Researcher: Which surface of the target does this binder cover?

Modeller: It covers a mostly helical face of tubulin-specific chaperone A from Eurotiomycetidae, where charged and polar side chains surround tyrosines and other hydrophobic residues.

Researcher: The target sequence is: MAPRSQLEIATSAVQRLVKEEASYRREAEQQKERIKKLEAQDASTDENRDYMLKQERLALEETERIFPSLKQKIEESIAKLNGLLVEEGKKGAESNVEHINAAKEAIANARVAEREIA

The starting design, a 77-residue minibinder, is: DNGMTRGEKLPMYQAKIEALTAEYPIVQAELDALKAELAADDDGNEIPITAEILKKKRYLDYIQFQIRLTKKNIAAL

How should I read the comparisons?

Modeller: The structures and effects on binding are computed, so take them as plausible guesses rather than measurements. Each mutant changes the binder and is compared with the current lead, initially the starting design. That design has no reliable placement on the target, so its contacts are unknown.

Researcher: What does I47K/R58Y, in the binder's second helix, do?

Modeller: It is expected to reduce affinity. The mutant cannot be placed reliably either, so contacts offer no explanation.

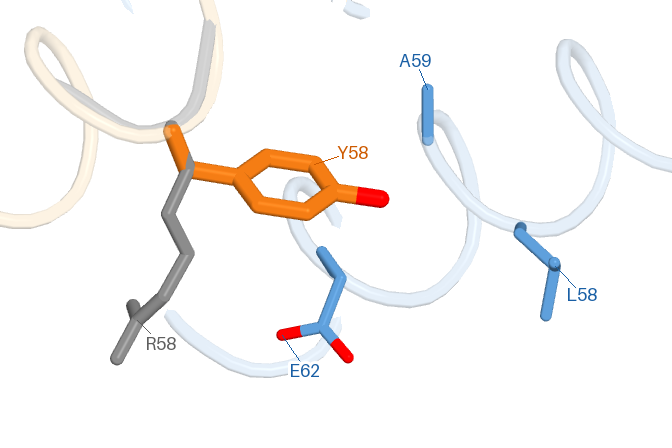
R58Y near target L58, A59 and E62, with the old binder overlaid on the new pose; close-ups show old side chains in gray, new ones in orange and target residues in blue. These views use one predicted model apiece and draw its polar contacts as dashes; a bond that most other predictions lack is treated as absent in the text.

Researcher: D43Q/L69W neutralizes a loop aspartate and enlarges a leucine in the second helix. How does it fare?

Modeller: The pair is expected to hurt. Where the binder sits remains uncertain, and so does the reason.

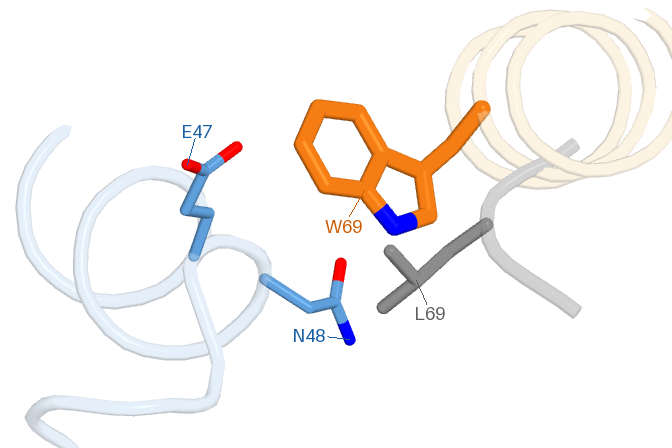
L69W beside target E47 and N48.

Researcher: And F65M/L69P, both in the second helix?

Modeller: Affinity is expected to fall, again without a dependable pose. Proline lacks a backbone amide hydrogen and might disturb the helix, but an aromatic ring is removed at the same time.

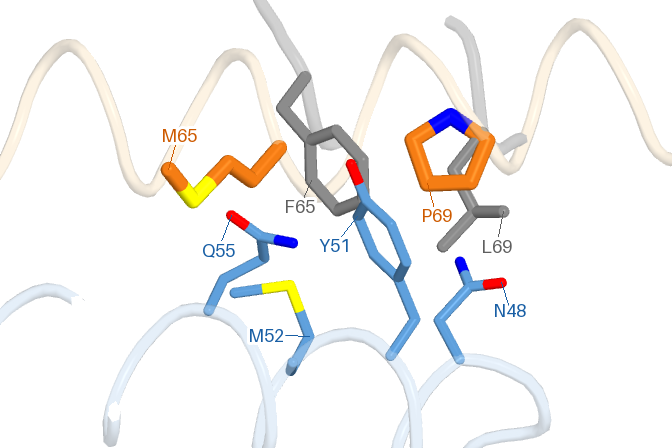
F65M/L69P near target N48, Y51, M52 and Q55, with the old binder overlaid on the new pose.

Researcher: What about D43P/R58E, with a loop proline and a charge reversal in the helix?

Modeller: That is expected to hurt as well, with no trustworthy contacts to interpret. The starting design remains the current lead.

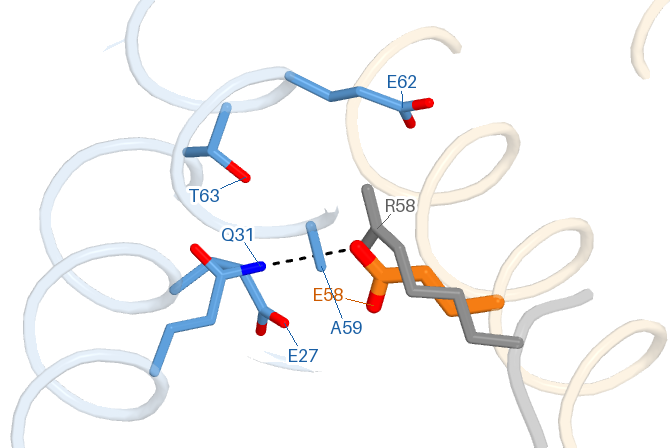
R58E among target E27, Q31, A59, E62 and T63.

Researcher: D41E/L54P lengthens an acidic loop residue and replaces a leucine in the second helix. What happens?

Modeller: It is expected to enhance affinity greatly and becomes the current lead. The binder now has a defined pose, with P54 against target E62, while binder E41 makes no lasting contact. Perhaps leucine suited that charged neighborhood poorly, although either change could be responsible.

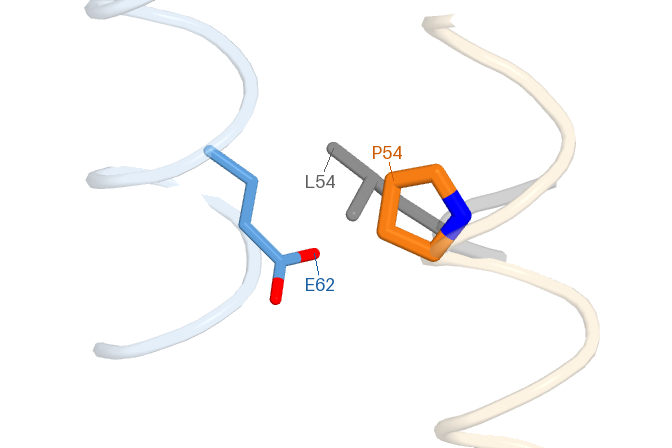
L54P beside target E62, with the old binder overlaid on the new pose.

Researcher: With those carried forward, what does F65N/L69Q do?

Modeller: Binder F65 rests against target E47, N48 and Y51, and binder L69 grazes target E47 and N48. The changes are expected to reduce affinity. N65 retains only target Y51, Q69 just brushes target E47, and binder R58 stops packing against target Q55. A small amide probably covers this patch less well than a ring.

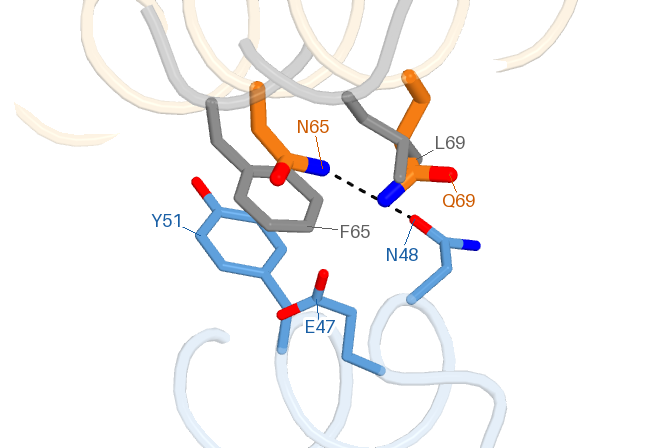
F65N/L69Q with target E47, N48 and Y51.

Researcher: How about N45L/Y62F?

Modeller: In the binder's loop, N45 hydrogen-bonds to target R16. Binder Y62 lies against target Y51 and M52, with its backbone bonded to Y51. This mutant is expected to hurt badly. The pose shifts: L45 meets target A13, R16 and L17, and F62 keeps only target M52. Other contacts form, but binder E46 loses its salt bridge to target K73, and binder I47 leaves target Y24 and S69. The removed polar groups may help set the binder's alignment.

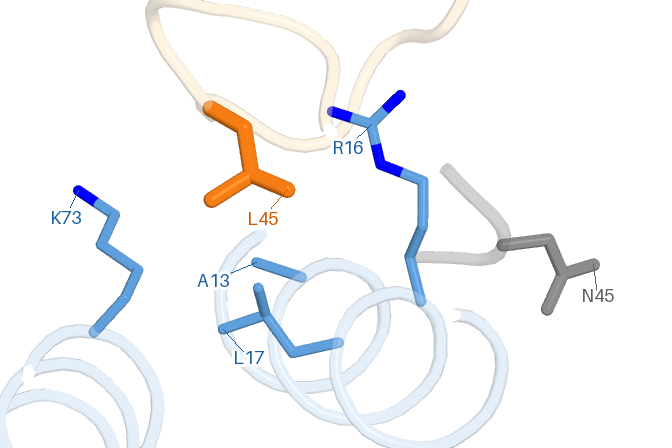
N45L near target A13, R16, L17 and K73, with the old binder overlaid on the new pose.

Researcher: What is predicted for P48R/D61P?

Modeller: Binder P48 sits against target E20, and binder D61 hydrogen-bonds to target Y51 through both side chain and backbone. Reduced affinity is expected. R48 only skims target E20 and Y24, while P61 keeps just the backbone bond. Losing the carboxylate's bond or straining the helix could account for it.

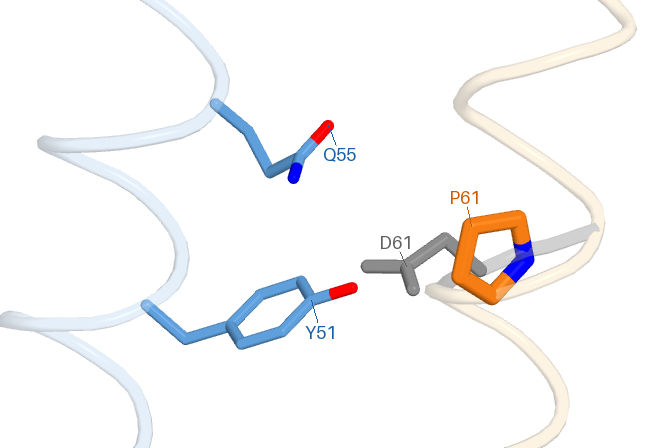
D61P beside target Y51 and Q55.

Researcher: And P48H/K72N?

Modeller: This alters the same proline by target E20, along with binder K72, which forms a salt bridge with target E47. It is expected to hurt. H48 lightly touches target E20 and Y24, and N72 has no stable partner. A new backbone bond from binder G44 to target R16 apparently cannot offset the lost charge pair and looser packing.

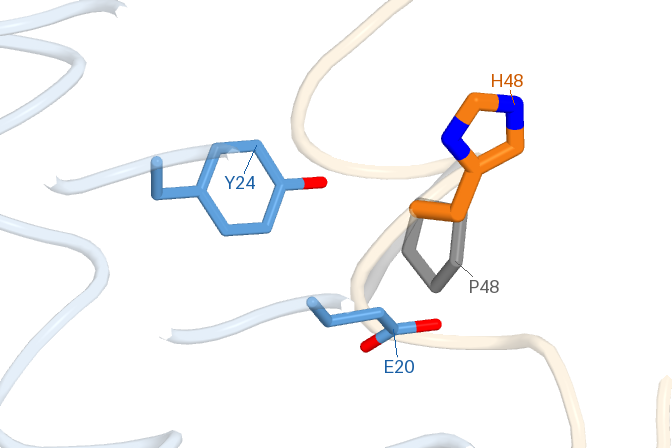
P48H next to target E20 and Y24.

Researcher: What about R58Y/F65L?

Modeller: Binder R58 lies along target Q55, A59 and E62, with a backbone bond to Q55 and a salt bridge to E62. Binder F65 covers target E47, N48 and Y51. The pair is expected to reduce affinity sharply, and the pose becomes uncertain. Tyrosine cannot supply arginine's charge, nor leucine a flat ring, so either may contribute.

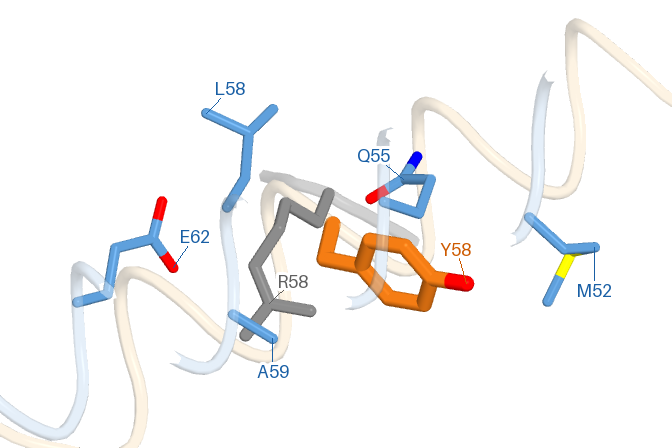
R58Y near target M52, Q55, L58, A59 and E62, with the mutant overlaid on the earlier pose.

Researcher: How does I47V/Y62Q compare?

Modeller: Binder I47 nestles among target Y24, S69, L70 and K73, and binder Y62 contacts target Y51 and M52. A large loss of affinity is expected. V47 reaches only target K73, and Q62 keeps target Y51 but loses M52. Binder R58 also loses packing against target Q55 and E62, although binder L69 settles onto target N48. Thinner hydrophobic coverage at both changed sites is a likely cause.

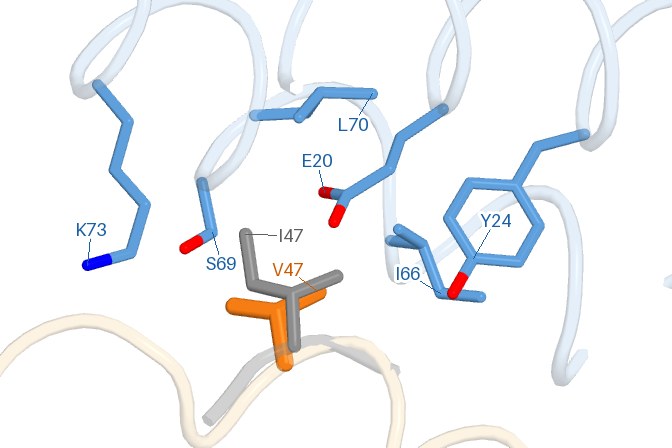
I47V amid target E20, Y24, I66, S69, L70 and K73.

Researcher: Suppose the valine comes with a different partner, as in I47V/A51Q?

Modeller: Binder A51 touches target Y24 and I66, adjoining the patch that binder I47 fills. This is expected to hurt considerably. The binder shifts, putting V47 against target E20, while Q51 hydrogen-bonds to target S23 and leans on Y24. Binder T50 gains a bond to that tyrosine, but the links from binder N45, E46 and P54 to target R16, K73 and E62 disappear. New hydrogen bonds seem poor compensation for the original fit.

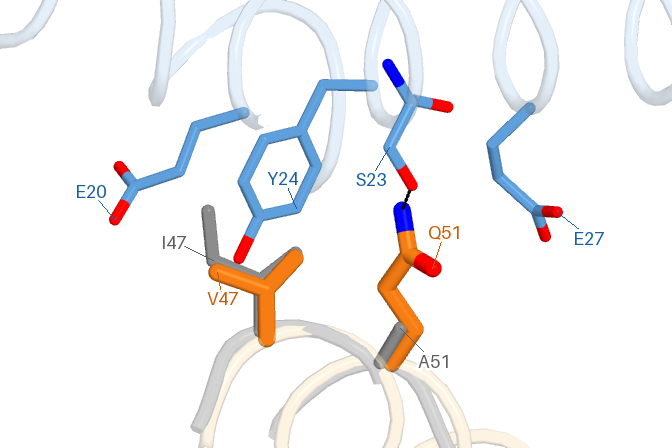
I47V/A51Q near target E20, S23, Y24 and E27, with the old binder overlaid on the new pose.

Researcher: What does P54N/L69Y do?

Modeller: Binder P54 rests on target E62, while binder L69 hardly reaches target E47 and N48. The pair is expected to help, and this mutant becomes the current lead. N54 still contacts target E62, and Y69 packs against target N48, though packing of binder A51 on target I66 and binder R58 on target Q55 is lost. Tyrosine's longer reach may be useful, or asparagine may suit the helix and its polar neighbor better; the two effects cannot be separated.

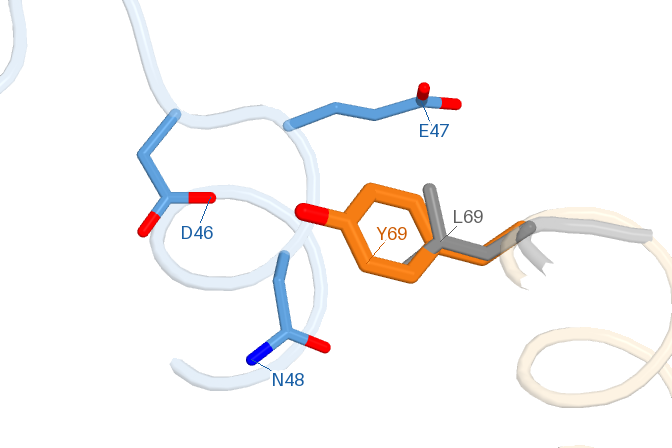
L69Y beside target D46, E47 and N48.

Researcher: Building on that, what about E46Q/Q66N?

Modeller: Binder E46 forms a salt bridge with target K73, and binder Q66 hydrogen-bonds to target N48. These changes are expected to reduce affinity. Neither replacement holds a steady contact, and binder G44 loses its backbone bond to target K73, although binder D61 gains a bond to target Q55. Even conservative changes can remove charge or reach, which probably matters here.

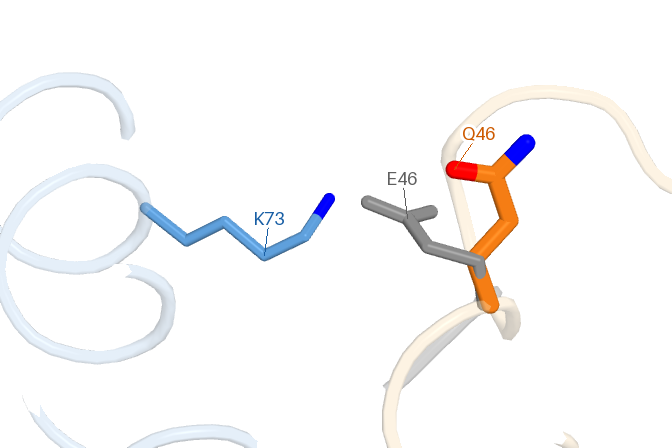
E46Q with target K73.

Researcher: And E46S/N54P?

Modeller: This replaces the glutamate paired with target K73 and the asparagine against target E62. It is expected to hurt. S46 finds no lasting partner, while P54 keeps target E62, and packing returns between binder A51 and target I66 and between binder R58 and target Q55. The missing salt bridge is again a suspect, but the restored proline may share the blame.

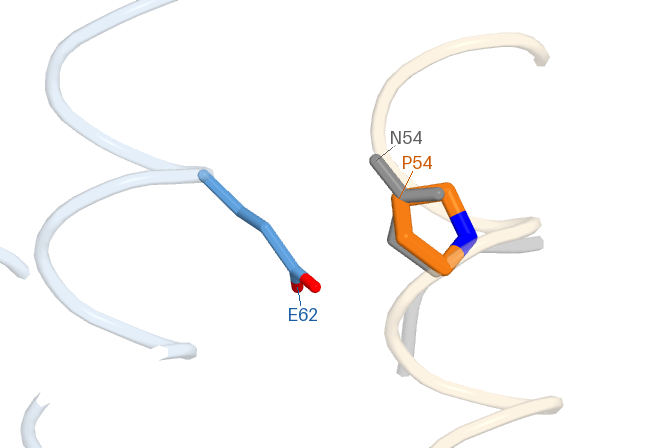
N54P next to target E62.

Researcher: How does N45Q/F65L fare?

Modeller: Binder N45 bonds to target R16, and binder F65 spans target E47, N48 and Y51. Affinity is expected to drop steeply, and no reliable placement remains. Both mutants containing F65L lose their pose, which suggests leucine is a poor substitute, though neither isolates it.

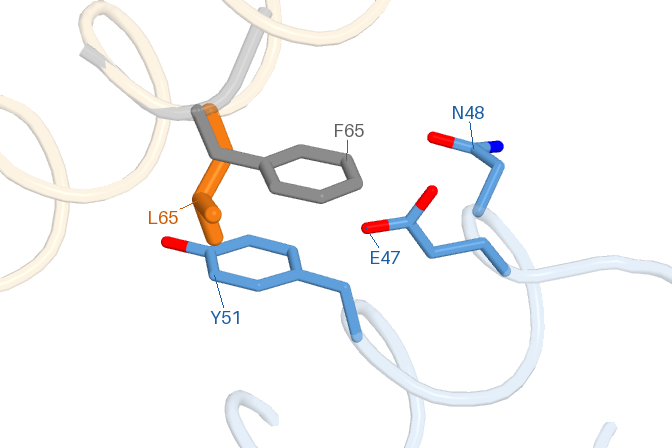
F65L near target E47, N48 and Y51, with the mutant overlaid on the earlier pose.

Researcher: What about P48M/Q66N?

Modeller: In the current lead, P48 only grazes target E20 and Y24, while binder Q66 bonds to target N48. The mutant is expected to reduce affinity. M48 brushes target Y24, and N66 loses its hold. Binder I47 gains target I66, but binder G44 loses its bond to target K73. As before, asparagine may be too short at position 66.

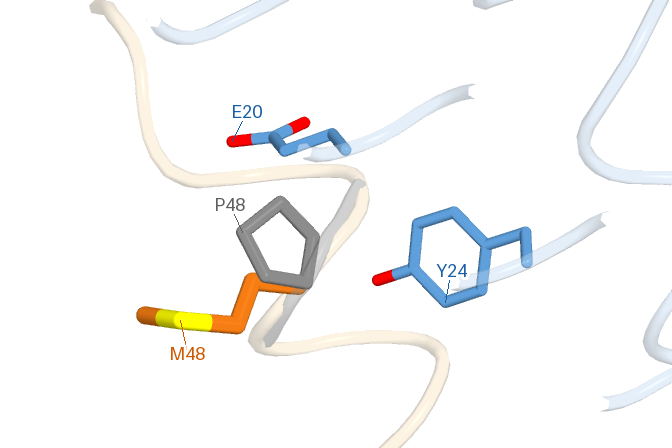
P48M beside target E20 and Y24.

Researcher: Y62K/F65R exchanges two aromatic residues for positive ones. What follows?

Modeller: Binder Y62 packs against target M52 and bonds through its backbone to target Y51, which binder F65 covers along with target E47 and N48. The exchange is expected to hurt severely, leaving the pose unresolved. Flexible, charged chains presumably replace the rings' packing poorly, even with a target glutamate nearby.

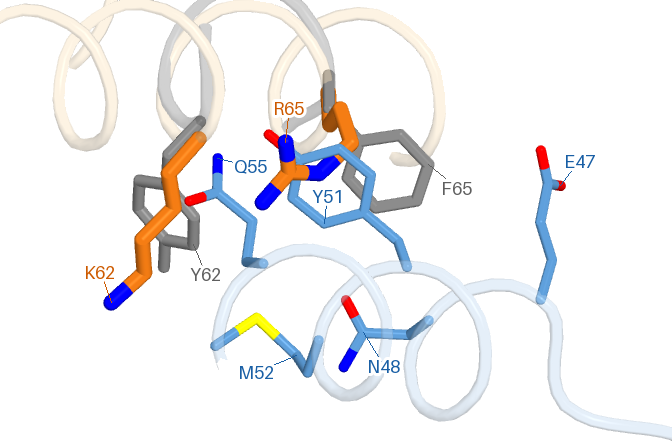
Y62K/F65R near target E47, N48, Y51, M52 and Q55, with the mutant overlaid on the earlier pose.

Researcher: And D61L/F65R?

Modeller: Both binder residues engage target Y51, D61 through hydrogen bonds and F65 through packing. Changing them is expected to reduce affinity greatly. With no dependable pose there are no new contacts to read, but disturbing both kinds of contact with that tyrosine is a plausible cause.

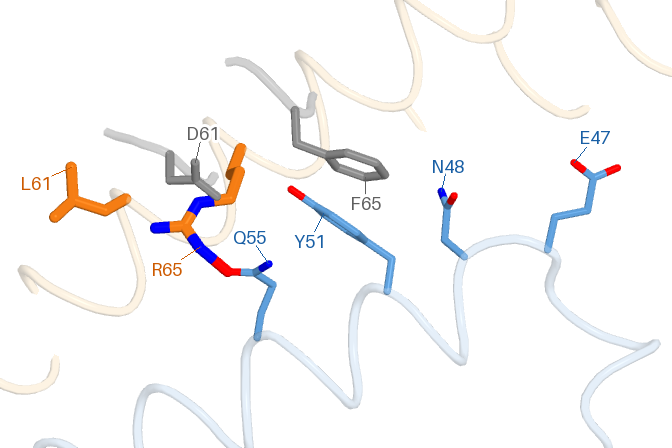
D61L/F65R near target E47, N48, Y51 and Q55, with the mutant overlaid on the earlier pose.

Researcher: Which design comes out best overall?

Modeller: The one carrying D41E/L54N/L69Y relative to the start. Its interface is confidently modelled, and its predicted affinity is far better than the starting design's.

Its sequence is: DNGMTRGEKLPMYQAKIEALTAEYPIVQAELDALKAELAAEDDGNEIPITAEINKKKRYLDYIQFQIRYTKKNIAAL

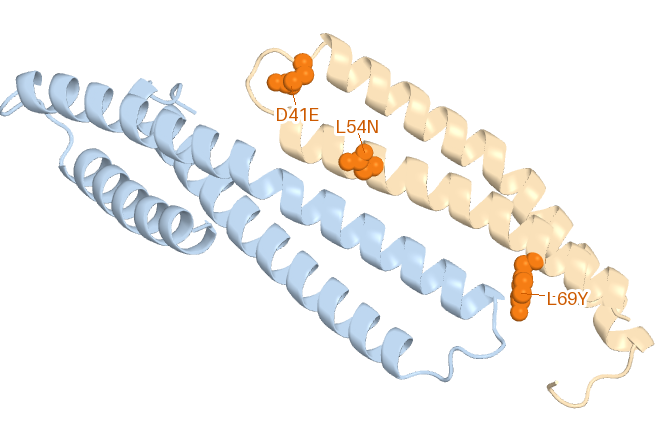
The whole final complex, with the target in pale blue, the binder in pale orange and the D41E/L54N/L69Y side chains as orange spheres.

Researcher: So what does this target want from a binder?

Modeller: The predictions favor a helix with hydrophobic packing supported by well-placed polar groups, though changes came in pairs, so individual preferences are inferred. Binder position 47 suits isoleucine, filling the patch at target Y24, S69, L70 and K73, with a small residue nearby at binder position 51. Aromatic binder residues Y62, F65 and Y69 cover target E47, N48, Y51 and M52. At binder position 54, the better designs have asparagine or proline in place of leucine.

Around that packing, the favored salt bridges join binder E46 to target K73, binder K55 to target E27, binder R58 to target E62 and binder K72 to target E47. Binder N45, D61 and Q66 supply hydrogen bonds to target R16, Y51 and N48, respectively.

In the binder, the predictions argue against shortening I47 or Q66, removing the paired charges, putting larger residues at P48 or A51, placing proline at 61 or 69, and trading the rings at 62 and 65 for nonaromatic side chains.